Target sequence, phosphatidylethanolamine-binding protein from Pyricularia: MWSPRLFALTILCSSAAAQTPDGFNPSASAQLRVVYGSKAVDPPGTSFTKAETASMPVFGSNDNLSGTYLFVMIDLDVQRAGGNRQNLLHAMIRDVKPSGKTSAEGFQVLSSTATGPTAYLGPSPPAGQPAHRYTFLLFEQPANFAVPAGQRQVLNSRVGFDMNTFAQQAGLAAPLYGNFLNVTG

Starting design, a 64-residue minibinder: MISFTEEEEKELFEEAYKQLKEKEPDANENRYKVVMKIFLGFFEENKETKGSKELIKEFLSIPF

Structure prediction before any mutation:
Amino acid sequence: MWSPRLFALTILCSSAAAQTPDGFNPSASAQLRVVYGSKAVDPPGTSFTKAETASMPVFGSNDNLSGTYLFVMIDLDVQRAGGNRQNLLHAMIRDVKPSGKTSAEGFQVLSSTATGPTAYLGPSPPAGQPAHRYTFLLFEQPANFAVPAGQRQVLNSRVGFDMNTFAQQAGLAAPLYGNFLNVTG
Amino acid sequence: MISFTEEEEKELFEEAYKQLKEKEPDANENRYKVVMKIFLGFFEENKETKGSKELIKEFLSIPF
Repeated sequence: MWSPRLFALTILCSSAAAQTPDGFNPSASAQLRVVYGSKAVDPPGTSFTKAETASMPVFGSNDNLSGTYLFVMIDLDVQRAGGNRQNLLHAMIRDVKPSGKTSAEGFQVLSSTATGPTAYLGPSPPAGQPAHRYTFLLFEQPANFAVPAGQRQVLNSRVGFDMNTFAQQAGLAAPLYGNFLNVTG
Repeated sequence: MISFTEEEEKELFEEAYKQLKEKEPDANENRYKVVMKIFLGFFEENKETKGSKELIKEFLSIPF
């Protein structure tokens, strides 16, 4: 039996869906293309191993970008014994620009000669826990971008990083692209 | 309250590195370098309130 309610729900589900985990803010609806070796993060939430994600991925956009961008990677699921769930910063790479290359999948590759302000640290979640969600965001980098003084410590310690607080203090707009992957220990 | 001499700091970092390699024997050298840079920041934040054993134990409990 045809159901107009089911049909209407299906239409609503076909609208632009978030490319970042449910409940994560700031969210993004356009997909950041992320590839480790020959394995793409597509769909968002694809499972990877520690070995597959040990080094910086190739990333970019289906769009033809021309600006300067900030790449951010966050583990959403860090929990220490007796503690609340925390975010852990895995990467923040400034001065990301078009590389002049097109990926094998056809997207415009972005890259940076910078390794910071927070160098890439590959996922290594503990064995025996549910998969951790590693979230990628790409922001337009402001012309006057600098690490806010109040954020210097957490960019180094990485634990307890709050993307919304950083974005507000650094003058970032909403993220242009997002994605995420799962890794088990 | 707590302070480290240069020699004590050196011994602390050498011990932390040794225990990191024991915990993650298959990690590459670049990962060890990045994690030890994070340890430096952790040390700077906690060096006046925590001794060597506590610093290393707490740091290595962080699931990077």

The target site is built mostly from loops, spanning V78 to R80, A119 to P126, and R158 to V159, together with strand residues such as L88 and H90 and helical residues such as Q153 and S157. Structures and binding effects are all computed rather than measured, and may be mistaken.

The starting binder meets this site mainly through its second helix and C-terminal tail. On the helix, R31 and V34 lie against target L121, I38 against target S157 and R158, and E45 against target Q153. S61, on the third helix, hydrogen bonds to target R80, and the tail of I62, P63 and F64 follows, ending at target L88, L121 and S124. Each mutant is made from the running best and compared with it.

E58Y underperforms the starting design in silico. E58, on the third helix, only grazes target R80, whereas the tyrosine rests against it, and binder I38 loses contact with target S157. The added packing may not make up for removing a negative charge near the arginine.

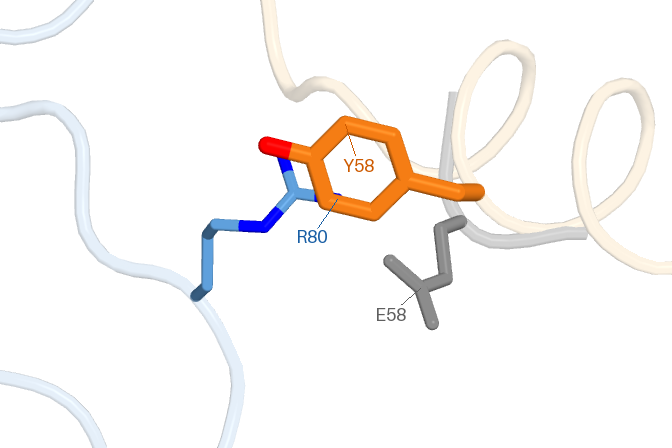
E58Y beside target R80, with the old side chain in gray, the new one in orange and target residues in blue. Here and below, any dashes link polar atoms that lie close in one sampled model; the discussion ignores those that don't recur across predictions.

F4Y+F42Y+S61D leaves predicted binding about the same and is not kept. Positions 4 and 42 make no stable target contact with either ring. The aspartate gives up the hydrogen bond from S61 to target R80 and only brushes that residue, suggesting that the bond is dispensable, although the substitutions could offset one another.

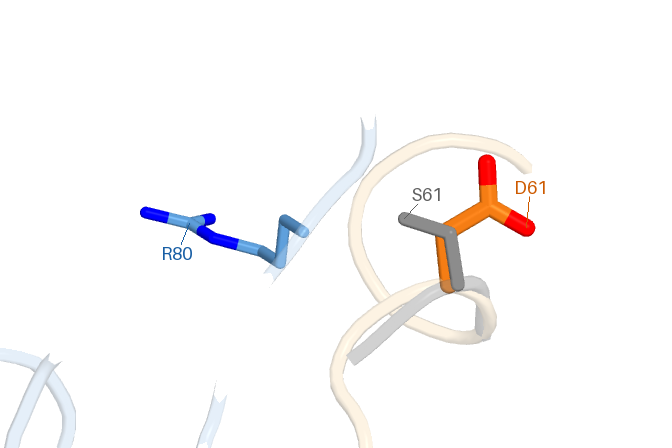
S61D and target R80.

R31H+K37Y+I38D is predicted to weaken binding greatly. No reliable placement is found for this mutant, so its contacts cannot be read. All three positions are on the second helix, where R31 hydrogen bonds to the backbone of target G122, K37 skims target N156, and I38 covers target S157 and R158. Putting a charge in place of that isoleucine may be costly, but its share is unknown.

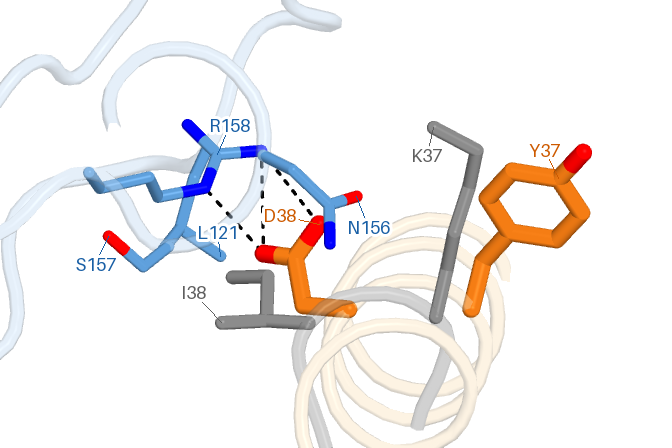
I38D and K37Y with target L121, N156, S157 and R158.

I62T is a poorer predicted binder. The tail isoleucine sits against target V159, while the smaller, polar threonine makes only glancing contact with target R80, L88 and V159. Binder P63 gains a contact with target H132, but this apparently does not replace the lost hydrophobic packing.

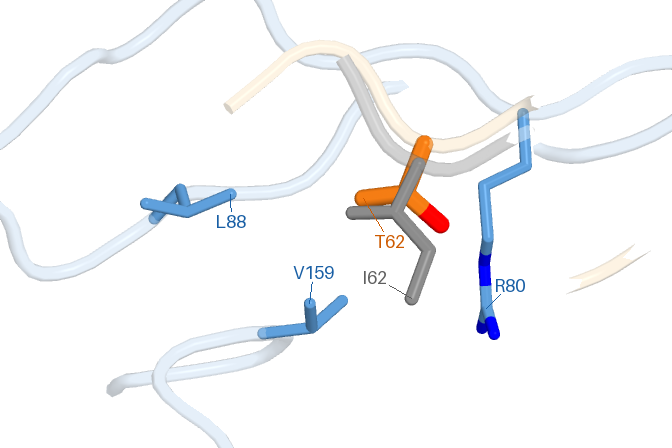
I62T among target R80, L88 and V159.

I38Q is computed to be strongly unfavorable. The glutamine keeps contact with target R158 and forms hydrogen bonds to it and to the backbone of target N156 and S157, while binder F64 also reaches R158. New hydrogen bonds must repay the cost of stripping water from polar groups, and here they seem to be worth less than a nonpolar side chain.

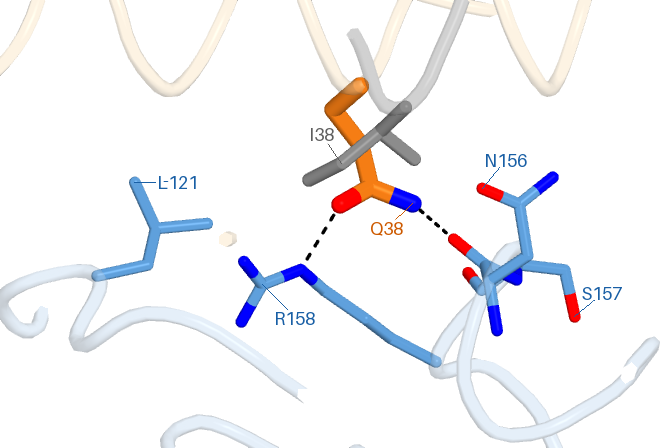
I38Q with target L121, N156, S157 and R158.

R31A+G41A+I62Q underperforms by a wide margin in silico, and its position on the target is uncertain. The substitutions remove the arginine that bonds to target G122, add a methyl group to the second helix near target N156, and put a polar side chain where I62 meets target V159. The last echoes I62T, but any of them could contribute.

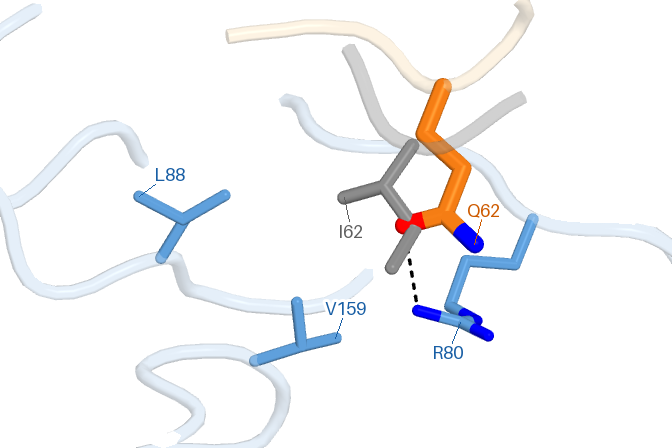
I62Q with target R80, L88 and V159.

E24L+I38R+E45R is predicted to be very harmful, again with no trustworthy model of the complex. In the running best, loop residue E24 lies at the fringe of target S124, and E45 hydrogen bonds to target Q153. An arginine at 38 would bring positive charge close to target R158, which is one plausible, unisolated cause.

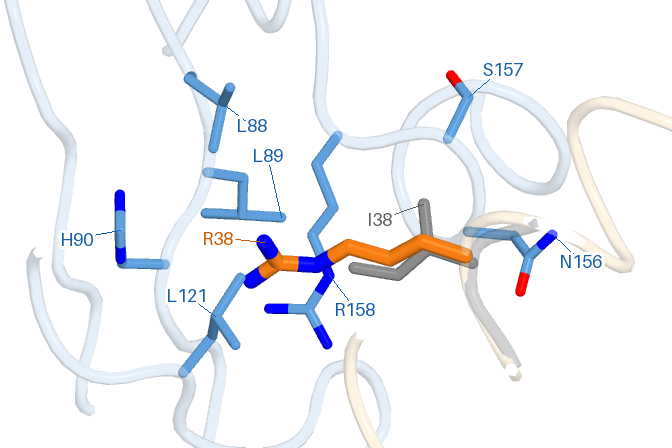
I38R, laid onto the earlier design's pose, with nearby target residues including L88, L121, S157 and R158.

F4Y+K37Q+K53D outperforms the starting design in silico and becomes the running best. Position 4 and third-helix position 53 stay clear of the target, and Q37 grazes target N156 just as K37 does. The contacts do not explain the gain, and no single substitution can be credited.

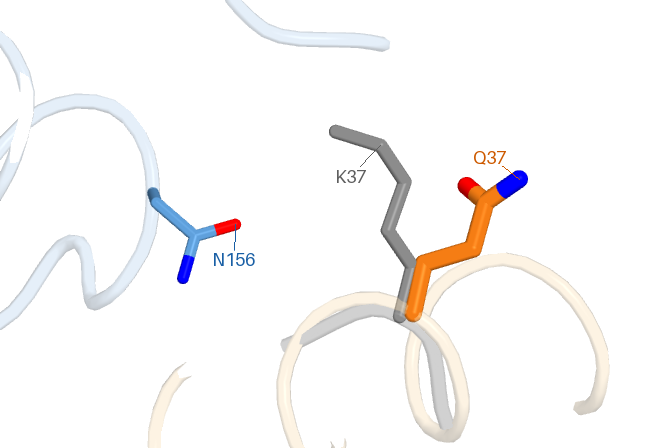
K37Q next to target N156.

R31H, on its own, is predicted to weaken binding. The histidine still leans on target L121 but loses the hydrogen bond to the backbone of target G122, probably because it lacks the reach of arginine. New hydrogen bonds from binder E24 to target S124 and from the F64 backbone to target H90 do not appear to compensate.

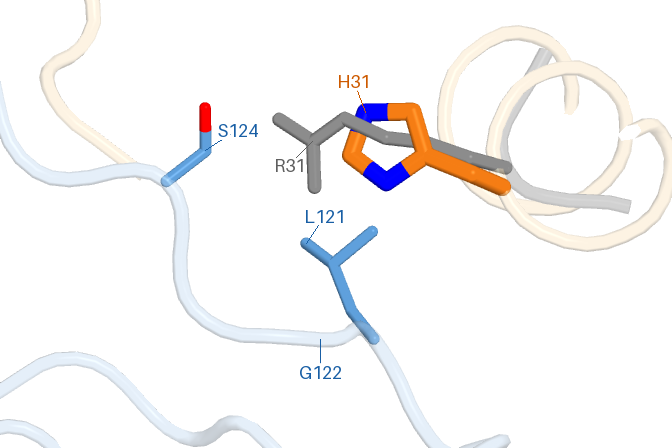
R31H with target L121, G122 and S124.

I38F is predicted to strengthen binding greatly and is carried forward as the running best. The phenylalanine retains the isoleucine's contacts with target S157 and R158 and extends to target L88, L121 and V159. The ring seems to fill a largely hydrophobic hollow that the smaller residue leaves partly empty. Around it, binder V34 gains target A119 and E45 hydrogen bonds to target S157, while R31 leaves target L121 and comes near the like-charged target K50.

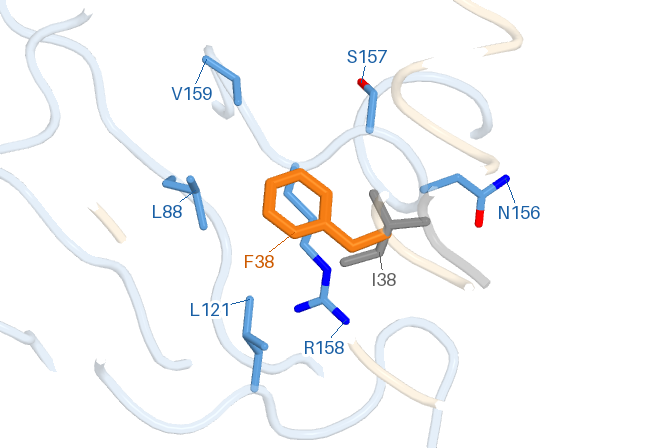
I38F with target L88, L121, N156, S157, R158 and V159.

F64M is predicted to be harmless but no better, so F64 stays. In the running best, this last residue lies against target L88, H90, L121 and S124, and its backbone hydrogen bonds to target H90, Y134 and S124. Methionine loses the packing with L88 and H90 but preserves the rest, which suggests that the backbone bonds and some nonpolar bulk matter more than the ring itself.

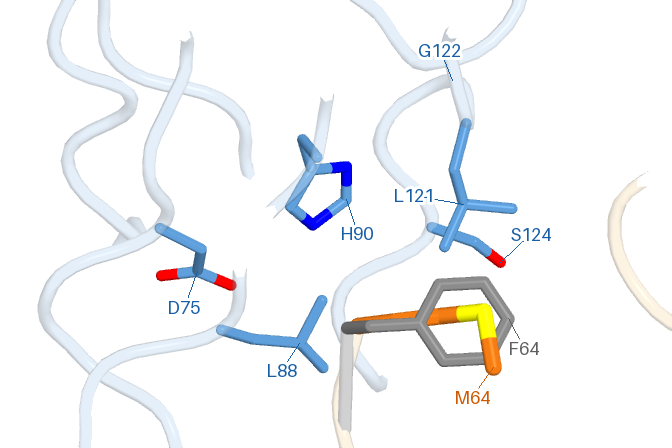
F64M with target D75, L88, H90, L121, G122 and S124.

E7K+E24H+F38I is a far poorer predicted binder. Position 7, on the first helix, is away from the target, and H24 loses the salt bridge that E24 makes with target K50 in the running best. The restored isoleucine holds only target R158, and binder V34 slips off target A119. Given the effect of I38F alone, its reversal probably accounts for much of the loss.

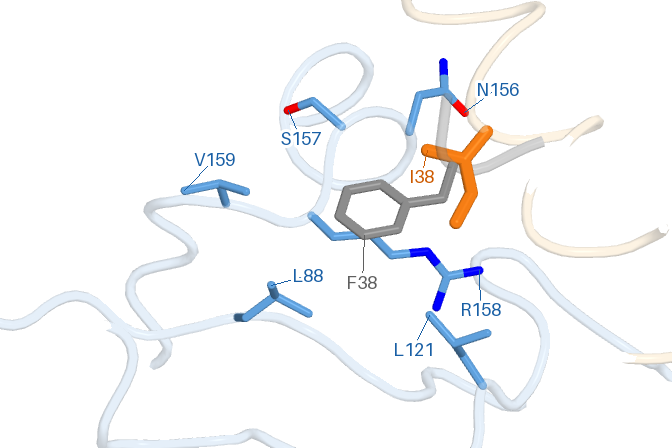
F38I with target L88, L121, N156, S157, R158 and V159.

E24K+E58Q+F64W is computed to be highly unfavorable, and the mutant cannot be placed with confidence. K24 would set a positive charge opposite target K50, and tryptophan may be too bulky for the space between target L88, H90 and L121. E58 has no lasting target contact to lose. The effects cannot be separated.

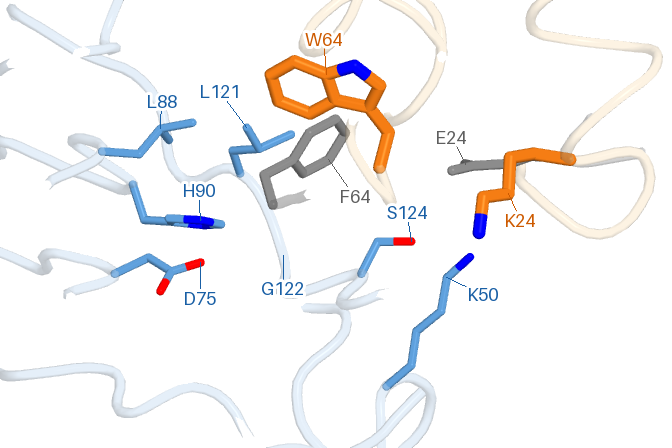
F64W and E24K, laid onto the earlier design's pose, with target residues including K50, L88, H90 and L121.

E24N performs on a par with the running best in silico and is not adopted. The salt bridge to target K50 disappears, but so does the close approach of binder R31 to that lysine. Either the salt bridge contributes little, or relief of the repulsion balances its loss.

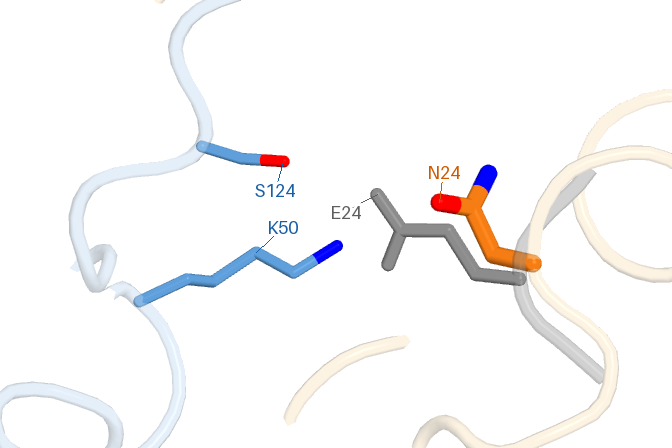
E24N with target K50 and S124.

E44N is computed to be neutral, and E44 is retained. Both side chains sit on the second helix in only faint contact with target Q153, so the charge at this edge position appears to matter little.

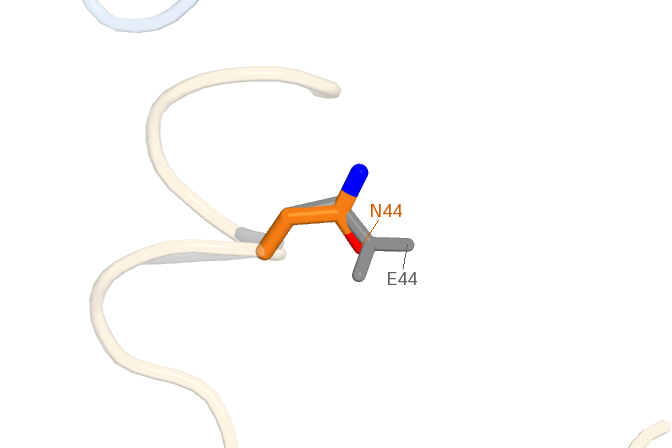
E44N, with no target residue close enough to be drawn.

F38L underperforms markedly in silico. Leucine keeps target S157 and R158 but does not reach target L88, L121 or V159. Binder V34 loses target A119, and the E45 hydrogen bond switches from target S157 to Q153. As with isoleucine, hydrophobicity alone seems insufficient, and the size and flat shape of the ring are the likely difference.

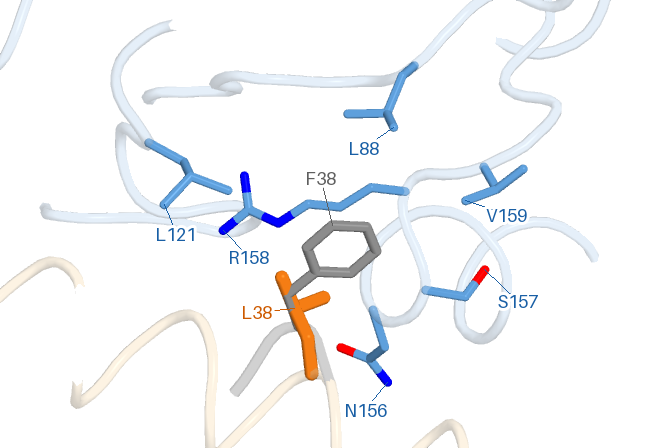
F38L with target L88, L121, N156, S157, R158 and V159.

G41N is predicted to be very harmful. The glycine, about a helical turn from F38, lies just off target N156 and S157. Asparagine presses against N156 and hydrogen bonds to its backbone, but F38 loses target S157 and V159, and E45 no longer rests on S157. The added side chain probably props the helix away from the target, trading good packing for a local polar contact.

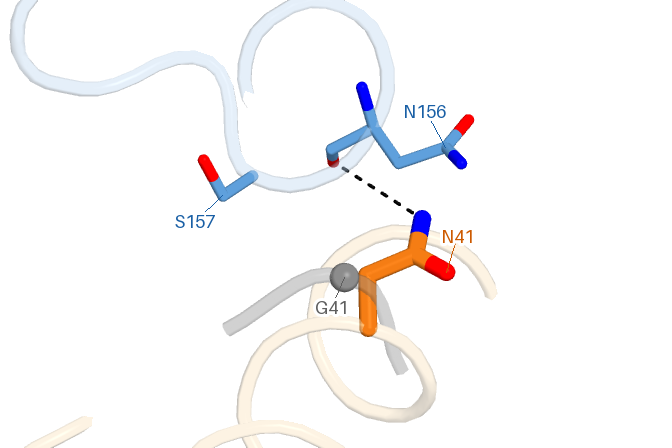
G41N beside target N156 and S157.

F64Y makes no appreciable difference to predicted binding and is not kept. Tyrosine reproduces the phenylalanine's packing and backbone hydrogen bonds, though binder F38 loses contact with target L88. The hydroxyl appears to be accommodated without adding anything.

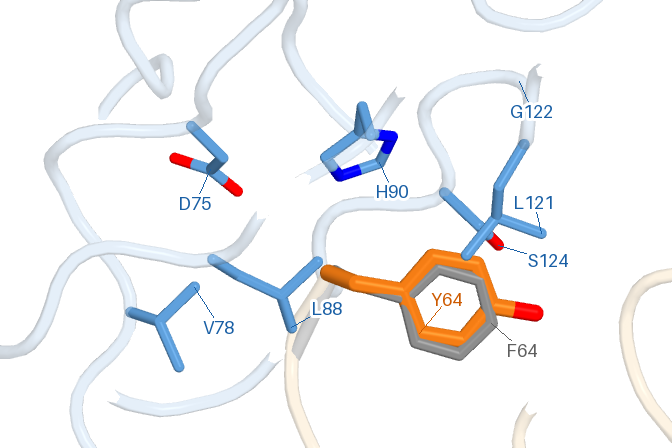
F64Y with target residues including D75, L88, H90, L121 and S124.

The best design overall carries F4Y+K37Q+I38F+K53D. It is a far better predicted binder than the starting design, and its interface is modelled with confidence.

Final design: MISYTEEEEKELFEEAYKQLKEKEPDANENRYKVVMQFFLGFFEENKETKGSDELIKEFLSIPF

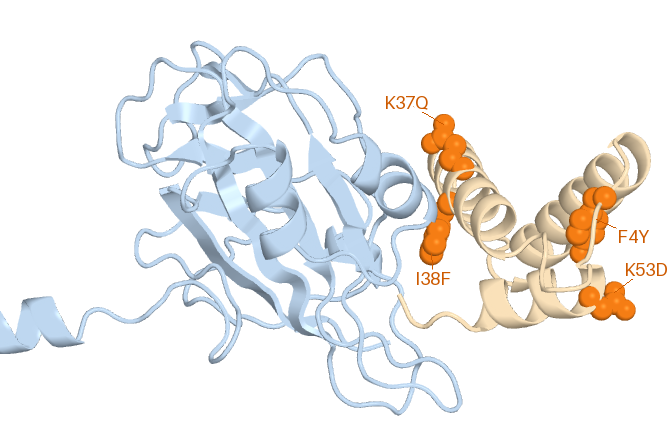
The whole final complex, with the target in pale blue, the binder in pale orange and the side chains that differ from the start as orange spheres.

Against this target, the predictions favor above all a phenylalanine at binder position 38, spanning target L88, L121, S157, R158 and V159. Smaller aliphatic residues and glutamine do much worse there, as do the combination mutants that carry a charge at this position. Along the same helix, they favor glycine at 41, which lets the helix lie close, and arginine at 31, which reaches the backbone of target G122. V34 and E45 also contact the target, although neither is tested alone.

In the tail, the predictions favor a hydrophobic residue at 62 against target V159, and accept phenylalanine, tyrosine or methionine at 64, with its backbone bonded to target H90, S124 and Y134. P63, never varied, rests on target V78, Q79 and P126. The peripheral positions 24 and 44 tolerate asparagine. What to avoid, on this computed evidence, is exchanging nonpolar packing for polar side chains or crowding position 41, even where the substitution creates new hydrogen bonds.